# Fitting a helical minibinder to a glycoside hydrolase

The starting design is a 75-residue minibinder that lays two helices against its target, a sequence from a bacterial family 13 glycoside hydrolase.

Target sequence: MDKLQLNGNGKGRYSAKSMAKPINFLCIAPEAQEVCVIGDFNEWNGNSHAMNRQFDGSWSTQIDLPHGHHRYQFLIDGKPSLDPSANGVVRNEQNQRVSLIAVS

Starting binder: SPEDEEATRAAIKLLNKIFAMIEGQPETEDNRQVRIKFAKKALKFAKKGIARNPDPKLEELLQKAQRLLAIYLAQ

In silico complex, binder last:
Amino acid sequence: MDKLQLNGNGKGRYSAKSMAKPINFLCIAPEAQEVCVIGDFNEWNGNSHAMNRQFDGSWSTQIDLPHGHHRYQFLIDGKPSLDPSANGVVRNEQNQRVSLIAVS
Amino acid sequence: SPEDEEATRAAIKLLNKIFAMIEGQPETEDNRQVRIKFAKKALKFAKKGIARNPDPKLEELLQKAQRLLAIYLAQ
Repeated sequence: MDKLQLNGNGKGRYSAKSMAKPINFLCIAPEAQEVCVIGDFNEWNGNSHAMNRQFDGSWSTQIDLPHGHHRYQFLIDGKPSLDPSANGVVRNEQNQRVSLIAVS
Repeated sequence: SPEDEEATRAAIKLLNKIFAMIEGQPETEDNRQVRIKFAKKALKFAKKGIARNPDPKLEELLQKAQRLLAIYLAQ
């Protein structure tokens, strides 16, 4: 549930935003030219969350995610890949396996 | 050479990341095939690093990958 920010001087109104936590994603793909992470949090948009290549050939990025479960996968040069460190695996609407992360 | 030593350090770092990923989760039936896949990946990267520049630490990590793969295959 999102925490809505309280704005203005109103009394008795509650607005809360969801608490988001910085979540680190790591993908091991030293031969890849591009890696991104897609999921519930970016409407599965392959252009939204490019990952950064590290010197050792791994890829990383940090995404602020609210409390709850999030489905995601990596795209390694456009090819879907599971995250071996994910909390679980579930099937999406296309019956494809995707990774599941639980953010507490 | 300095380039070979840097490549060795990067390979060791990558291998340690792989081991952290597969050893950092409970060993479950659901993740067994993923653990096998990444143990094989570690073996491949260790062999590649040794072929470029033999190194005692890479040999140690190769042996670790072989042991984990054998354990996971036997589960």

Along the binder's first helix, Ala10, Lys13 and Lys17 gather around the target's Asp56, while Leu14, Ile18 and Met21 cover the target's Ile28. The binder's Gln25 reaches from a loop to the target's Ser85. From the second helix, Val34 and Phe38 meet the target's Pro84, and Phe45 meets the target's Pro30.

Every structure and outcome here is a computed prediction, with no binding measured. Each step mutates the current lead, the best design up to that point.

## The two helices at the interface

The binder's Ala10 rests against the target's Asp56, so is Ala10→Leu one to keep or toss? Toss; predicted binding worsens. The variant has no reliable placement on the target, possibly because leucine is too bulky for this spot.

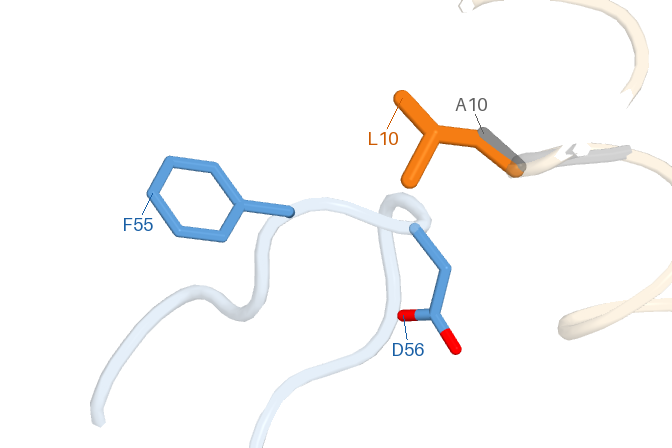
Ala10→Leu overlaid on the earlier pose, with the old side chain gray, the new one orange and the target's Phe55 and Asp56 blue. The close-ups each come from a single predicted structure, whose polar contacts are dashed; the discussion ignores those that don't recur across predictions.

The binder's Glu6, early in the first helix, makes no consistent target contact. Is the Glu6→Met variant going to bind worse? No, it is predicted to bind far better, and it becomes the current lead. Met6 has no steady partner either, but the binder's Leu14 gains contact with the target's Asp56 and Ser58. Removing a negative charge may ease the approach to that aspartate.

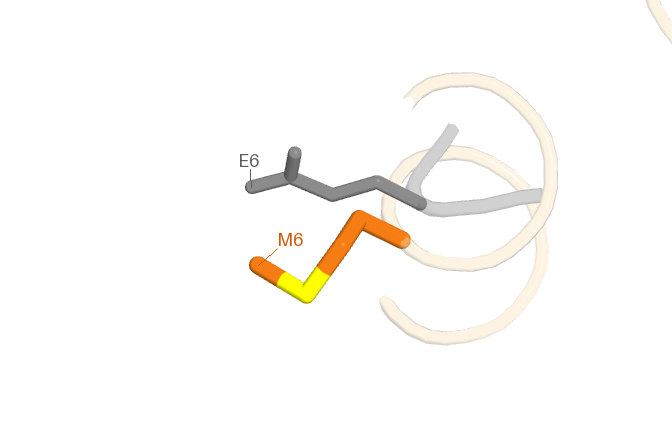
Glu6→Met, with no target residue near enough to draw.

On the second helix, Lys41 only grazes the target's Ile28. Would Lys41→Arg make binding worse or better? Far worse, in the prediction. Arginine hydrogen-bonds to that isoleucine's backbone, but the binder's Leu14 and Lys17 lose contact with the target's Asp56 and Leu26, respectively. The new bond may come at the cost of unseating the first helix.

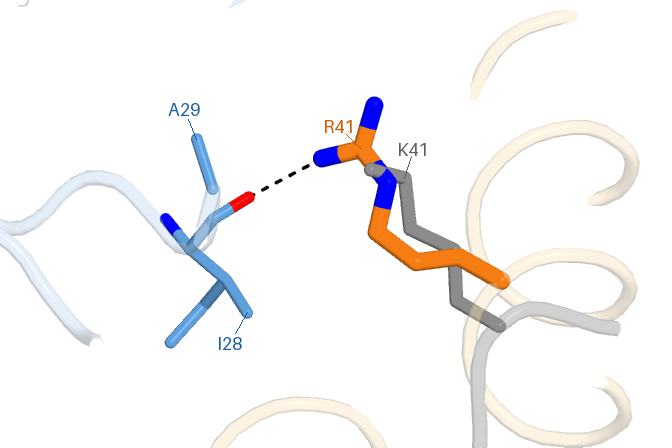
Lys41→Arg beside the target's Ile28 and Ala29.

## The middle of the first helix

The binder's Leu14 nestles among the target's Ile28, Pro30, Asp56 and Ser58. Does the Leu14→Ile variant lose affinity? Yes, predicted affinity drops. Isoleucine keeps only the target's Ile28 and Asp56, and the binder's Ala10 and Lys13 come away from that aspartate. New contacts form around the target's Pro84 to Ala86, suggesting that branching nearer the backbone tips the helix.

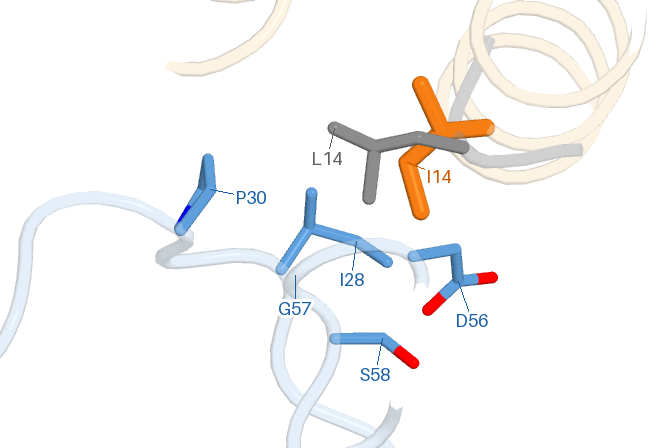
Leu14→Ile among the target's Ile28, Pro30, Asp56 and Ser58.

Could Leu14→Val, in that same niche, give the binder a tighter hold? No, the modelled hold is far looser, and no dependable bound arrangement emerges. Valine branches like isoleucine but is shorter, so it probably fills the space even less well.

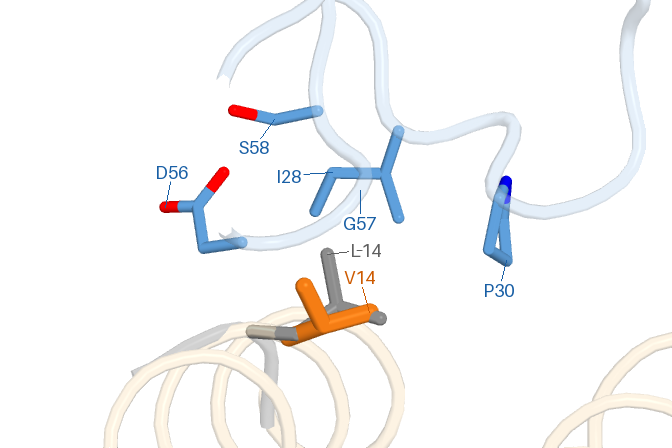
Leu14→Val with the target's Ile28, Pro30, Asp56 and Ser58.

Leu14→Lys puts a positive charge where leucine touches the target's Asp56 and Ile28: keep or toss? Toss; computed binding worsens sharply, and the binder's position becomes uncertain. Burying a charge in partly hydrophobic surroundings likely costs more than the aspartate can repay.

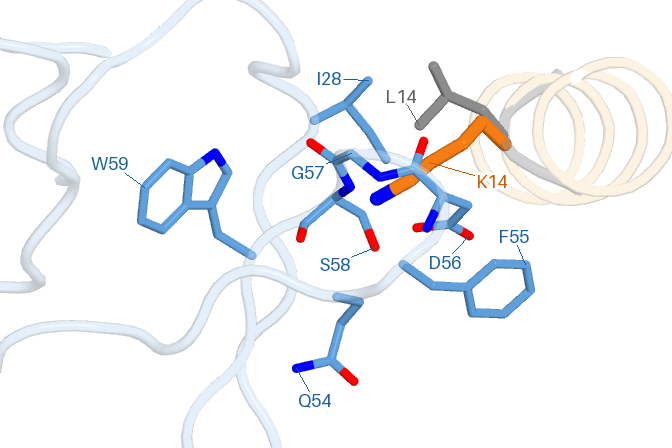
Leu14→Lys overlaid on the earlier pose, near the target's Ile28 and Gln54 through Trp59.

Leu14→Val now comes with Ile18→Tyr and Lys37→Asp. The binder's Leu14 and Ile18 both lean on the target's Ile28, while Lys37, on the second helix, skims the target's Ser81. Is this variant going to bind worse? Yes, far worse by prediction, with no trustworthy pose. Valine alone already does great harm, so the effects of the other two mutations are unclear.

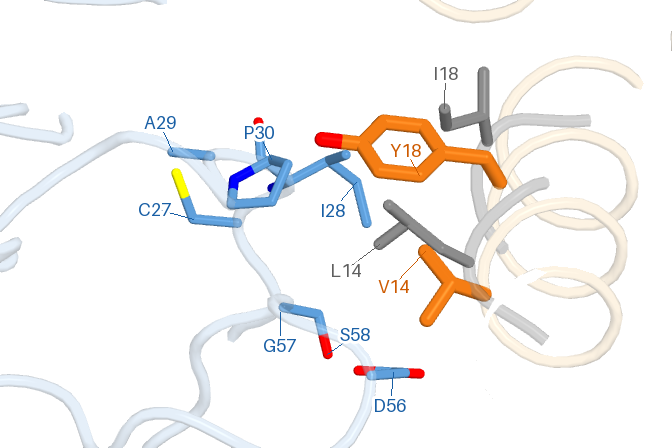
Leu14→Val and Ile18→Tyr overlaid on the earlier pose, near the target's Ile28, Pro30 and Asp56.

## Around the target's Asp56

The binder's Lys13 and Lys17 both touch the target's Asp56, with Lys17 forming a salt bridge to it and a hydrogen bond to the target's Ser58. The binder's Val34 sits on the target's Pro84. Would Lys13→His, Lys17→Thr and Val34→Ser together make binding worse or better? Far worse, the model predicts, and it cannot place the binder confidently. Losing the salt bridge is a plausible cause, though no single mutation can be blamed.

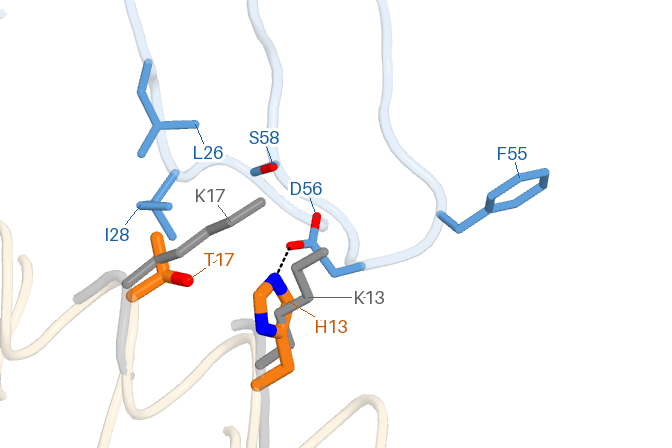
Lys17→Thr and Lys13→His near the target's Leu26, Phe55, Asp56 and Ser58.

In the current lead, Ala10 lies against the target's Phe55 and Asp56. Does the Ala10→Gly variant lose affinity? Yes, it is expected to. Glycine hardly reaches either residue and may loosen the helix. With leucine also worse, this position seems to suit a small side chain.

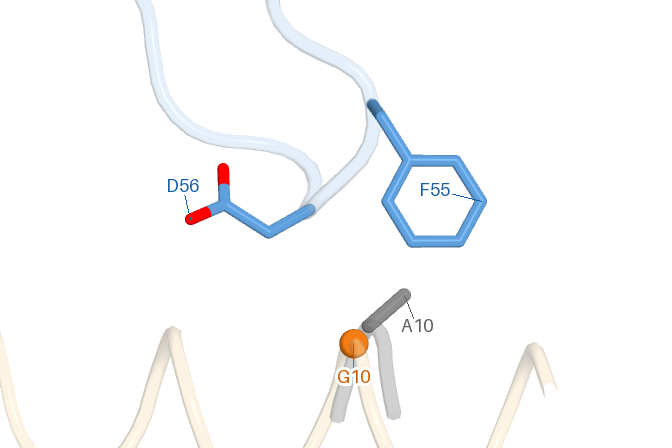
Ala10→Gly facing the target's Phe55 and Asp56.

Could Leu14→Asp, replacing the side chain that spans the target's Ile28 and Asp56, tighten the hold? No, the predicted hold is much looser, with no clear docking position. Aspartate gives up hydrophobic surface and probably repels the target's own aspartate.

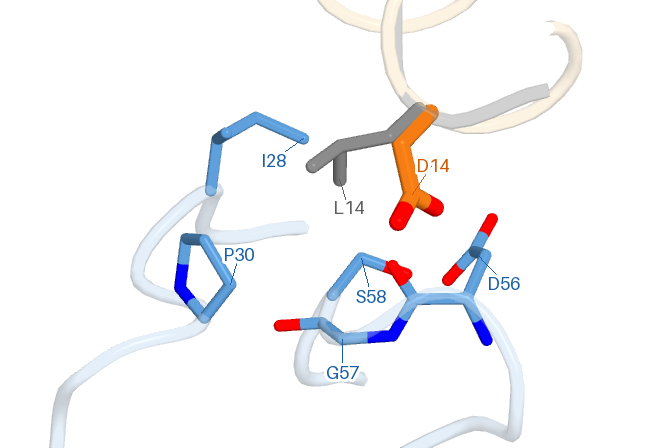
Leu14→Asp overlaid on the earlier pose, among the target's Ile28, Pro30, Asp56 and Ser58.

## Along the length of the first helix

The binder's Met21 stretches across the target's Leu26, Ile28 and Pro84. Is Met21→Ile one to keep or toss? Keep; predicted binding improves, and it joins Met6 in the current lead. Isoleucine retains the target's Ile28 and Pro84, while the binder's Gln25 moves its hydrogen bond from the target's Ser85 backbone to that of Pro84. A more compact, less flexible side chain may settle here more easily.

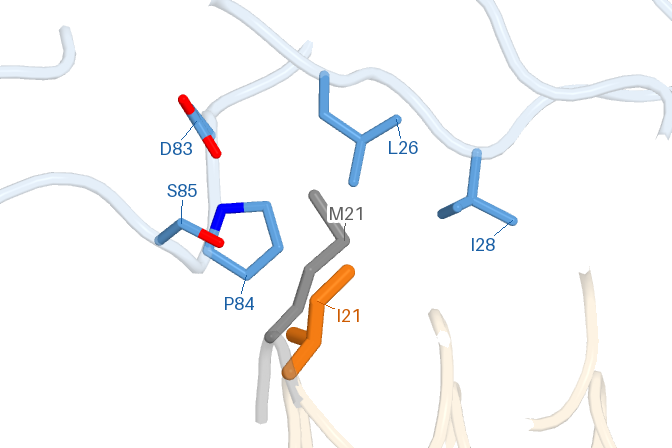
Met21→Ile beside the target's Leu26, Ile28, Pro84 and Ser85.

The binder's Lys13 lies along the target's Phe55 and Asp56. Is the Lys13→Ser variant going to bind worse? No, far better according to the model, so Ser13 enters the current lead. Serine keeps both contacts and adds a hydrogen bond to the aspartate. A short, well-placed hydroxyl seems more useful than a long lysine that forms no salt bridge.

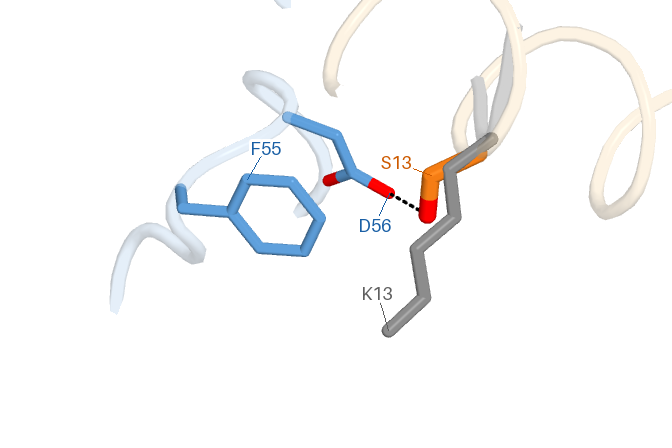
Lys13→Ser next to the target's Phe55 and Asp56.

The binder's Lys17 pairs with the target's Asp56, Ile21 covers the target's Ile28 and Pro84, and Gln25 again bonds to the target's Ser85 backbone. Would Lys17→Thr, Ile21→Leu and Gln25→Phe make binding worse or better? Far worse in the computation, which finds no convincing pose. Both variants carrying Thr17 fare badly, hinting that the salt bridge matters, but neither isolates it.

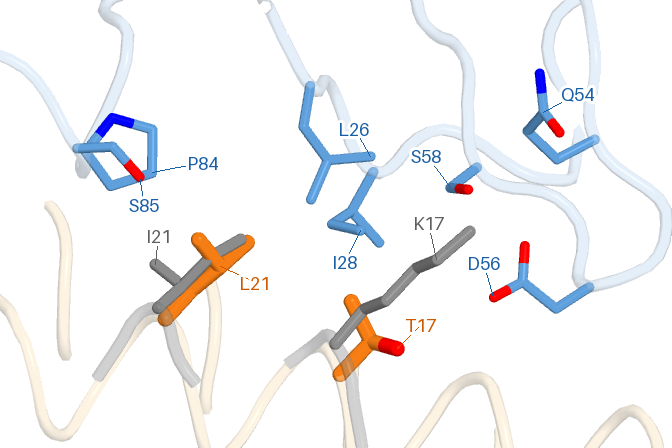
Lys17→Thr and Ile21→Leu with the target's Ile28, Asp56, Ser58 and Pro84.

Ile21→Val trims the side chain resting on the target's Ile28 and Pro84. Does this variant lose affinity? No, predicted affinity is roughly preserved, and the current lead keeps Ile21. Valine holds only the proline, so reaching the target's Ile28 from here appears dispensable.

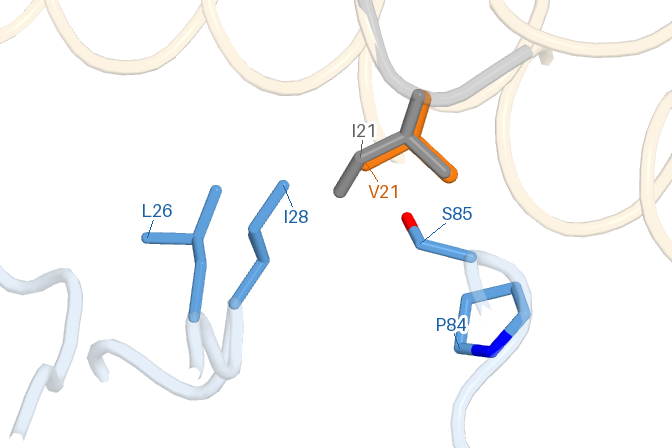
Ile21→Val near the target's Leu26, Ile28, Pro84 and Ser85.

The binder's Met6 and Arg9 just brush the target's Phe55, while Leu14 fills its niche by the target's Pro30 and Asp56. Could Met6→Ile, Arg9→Met and Leu14→Tyr give a tighter hold? No, the modelled hold is far looser, with no settled placement. Tyrosine may overfill the niche, although the other mutations could contribute.

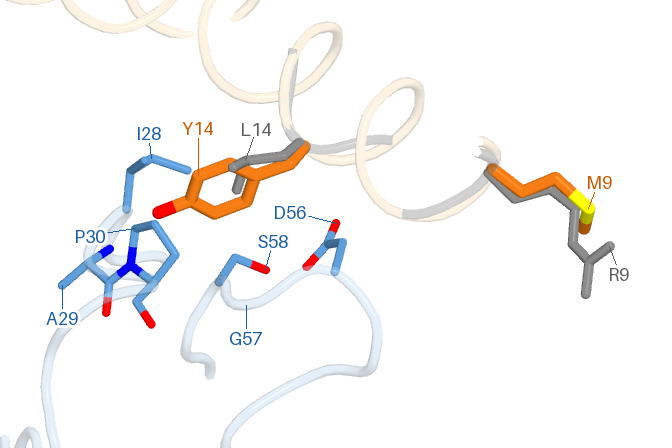
Leu14→Tyr and Arg9→Met overlaid on the earlier pose, with the target's Ile28, Pro30 and Asp56.

## The second helix and its neighbors

The binder's Ile21 touches the target's Ile28 and Pro84, whereas Asn31 and Lys41, on the second helix, have no steady target partner. Taken together, are Ile21→Val, Asn31→Gly and Lys41→Met a keep or a toss? Keep; predicted binding improves, and all three enter the current lead.

Val21 holds the target's Pro84, Gly31 has no consistent contact, and Met41 grazes the target's Ile28, which the binder's Leu14 now leaves. The binder's Asp30 gains a salt bridge with the target's Arg97, and the binder's Phe45 reaches the target's Glu31. Since valine alone is neutral, the other mutations may help reseat the second helix, but the credit belongs to the set.

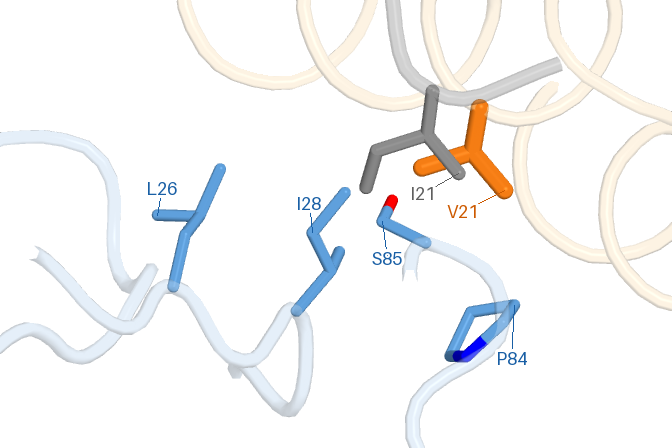
Ile21→Val in the combined variant, with the target's Leu26, Ile28, Pro84 and Ser85.

The binder's Phe38 presses against the target's Ile28 and Pro84. Is the Phe38→Tyr variant going to bind worse? No, it is predicted to bind about equally, and the current lead keeps Phe38. Tyrosine makes the same contacts, and the binder's Met41 settles onto the target's Ile28. The shared aromatic ring probably does the work.

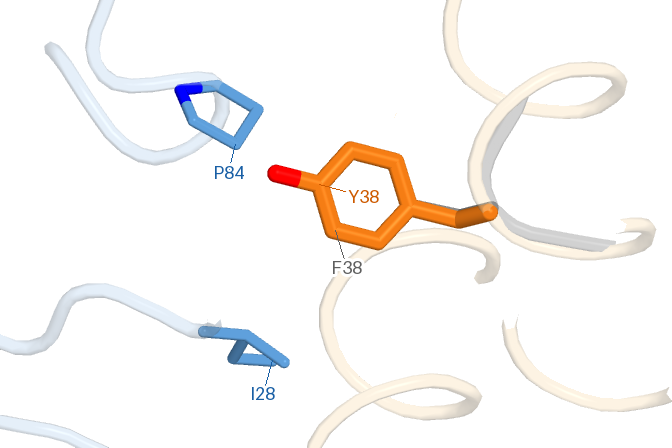
Phe38→Tyr against the target's Ile28 and Pro84.

## The whole interface

The best design overall carries Glu6→Met, Lys13→Ser, Met21→Val, Asn31→Gly and Lys41→Met. It is predicted to bind far better than the start, through a confidently modelled interface.

Final binder: SPEDEMATRAAISLLNKIFAVIEGQPETEDGRQVRIKFAKMALKFAKKGIARNPDPKLEELLQKAQRLLAIYLAQ

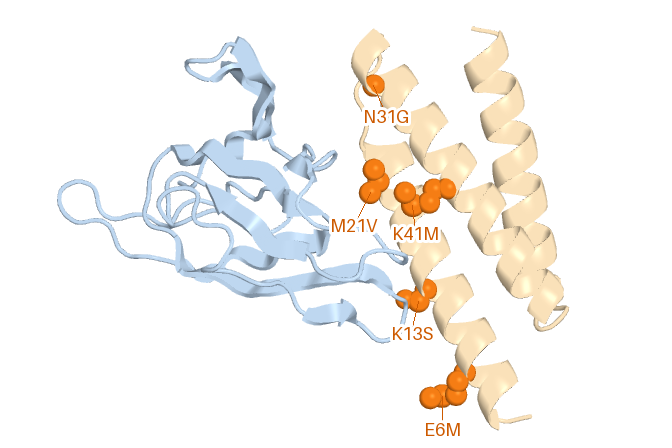
The final complex, with the target pale blue, the binder pale orange and side chains that differ from the start as orange spheres.

Around the target's Asp56, the predictions favor a binder with a small alanine at 10, a hydrogen-bonding serine at 13 and leucine at 14, which beats every replacement tried. The salt bridge from the binder's Lys17 looks worth keeping, though it is never tested alone. Methionine is preferred to glutamate at 6, despite little direct contact.

Over the target's Ile28, Pro30 and Pro84, the favored binder is hydrophobic, with Ile18, isoleucine or valine at 21, an aromatic ring at 38, and Phe45. The binder's Gln25 adds a hydrogen bond to the target's backbone, and its Asp30 and Lys44 form salt bridges with the target's Arg97 and Glu31, respectively. The predictions argue against leucine or glycine at binder position 10, charge or branching near the backbone at 14, and arginine at 41.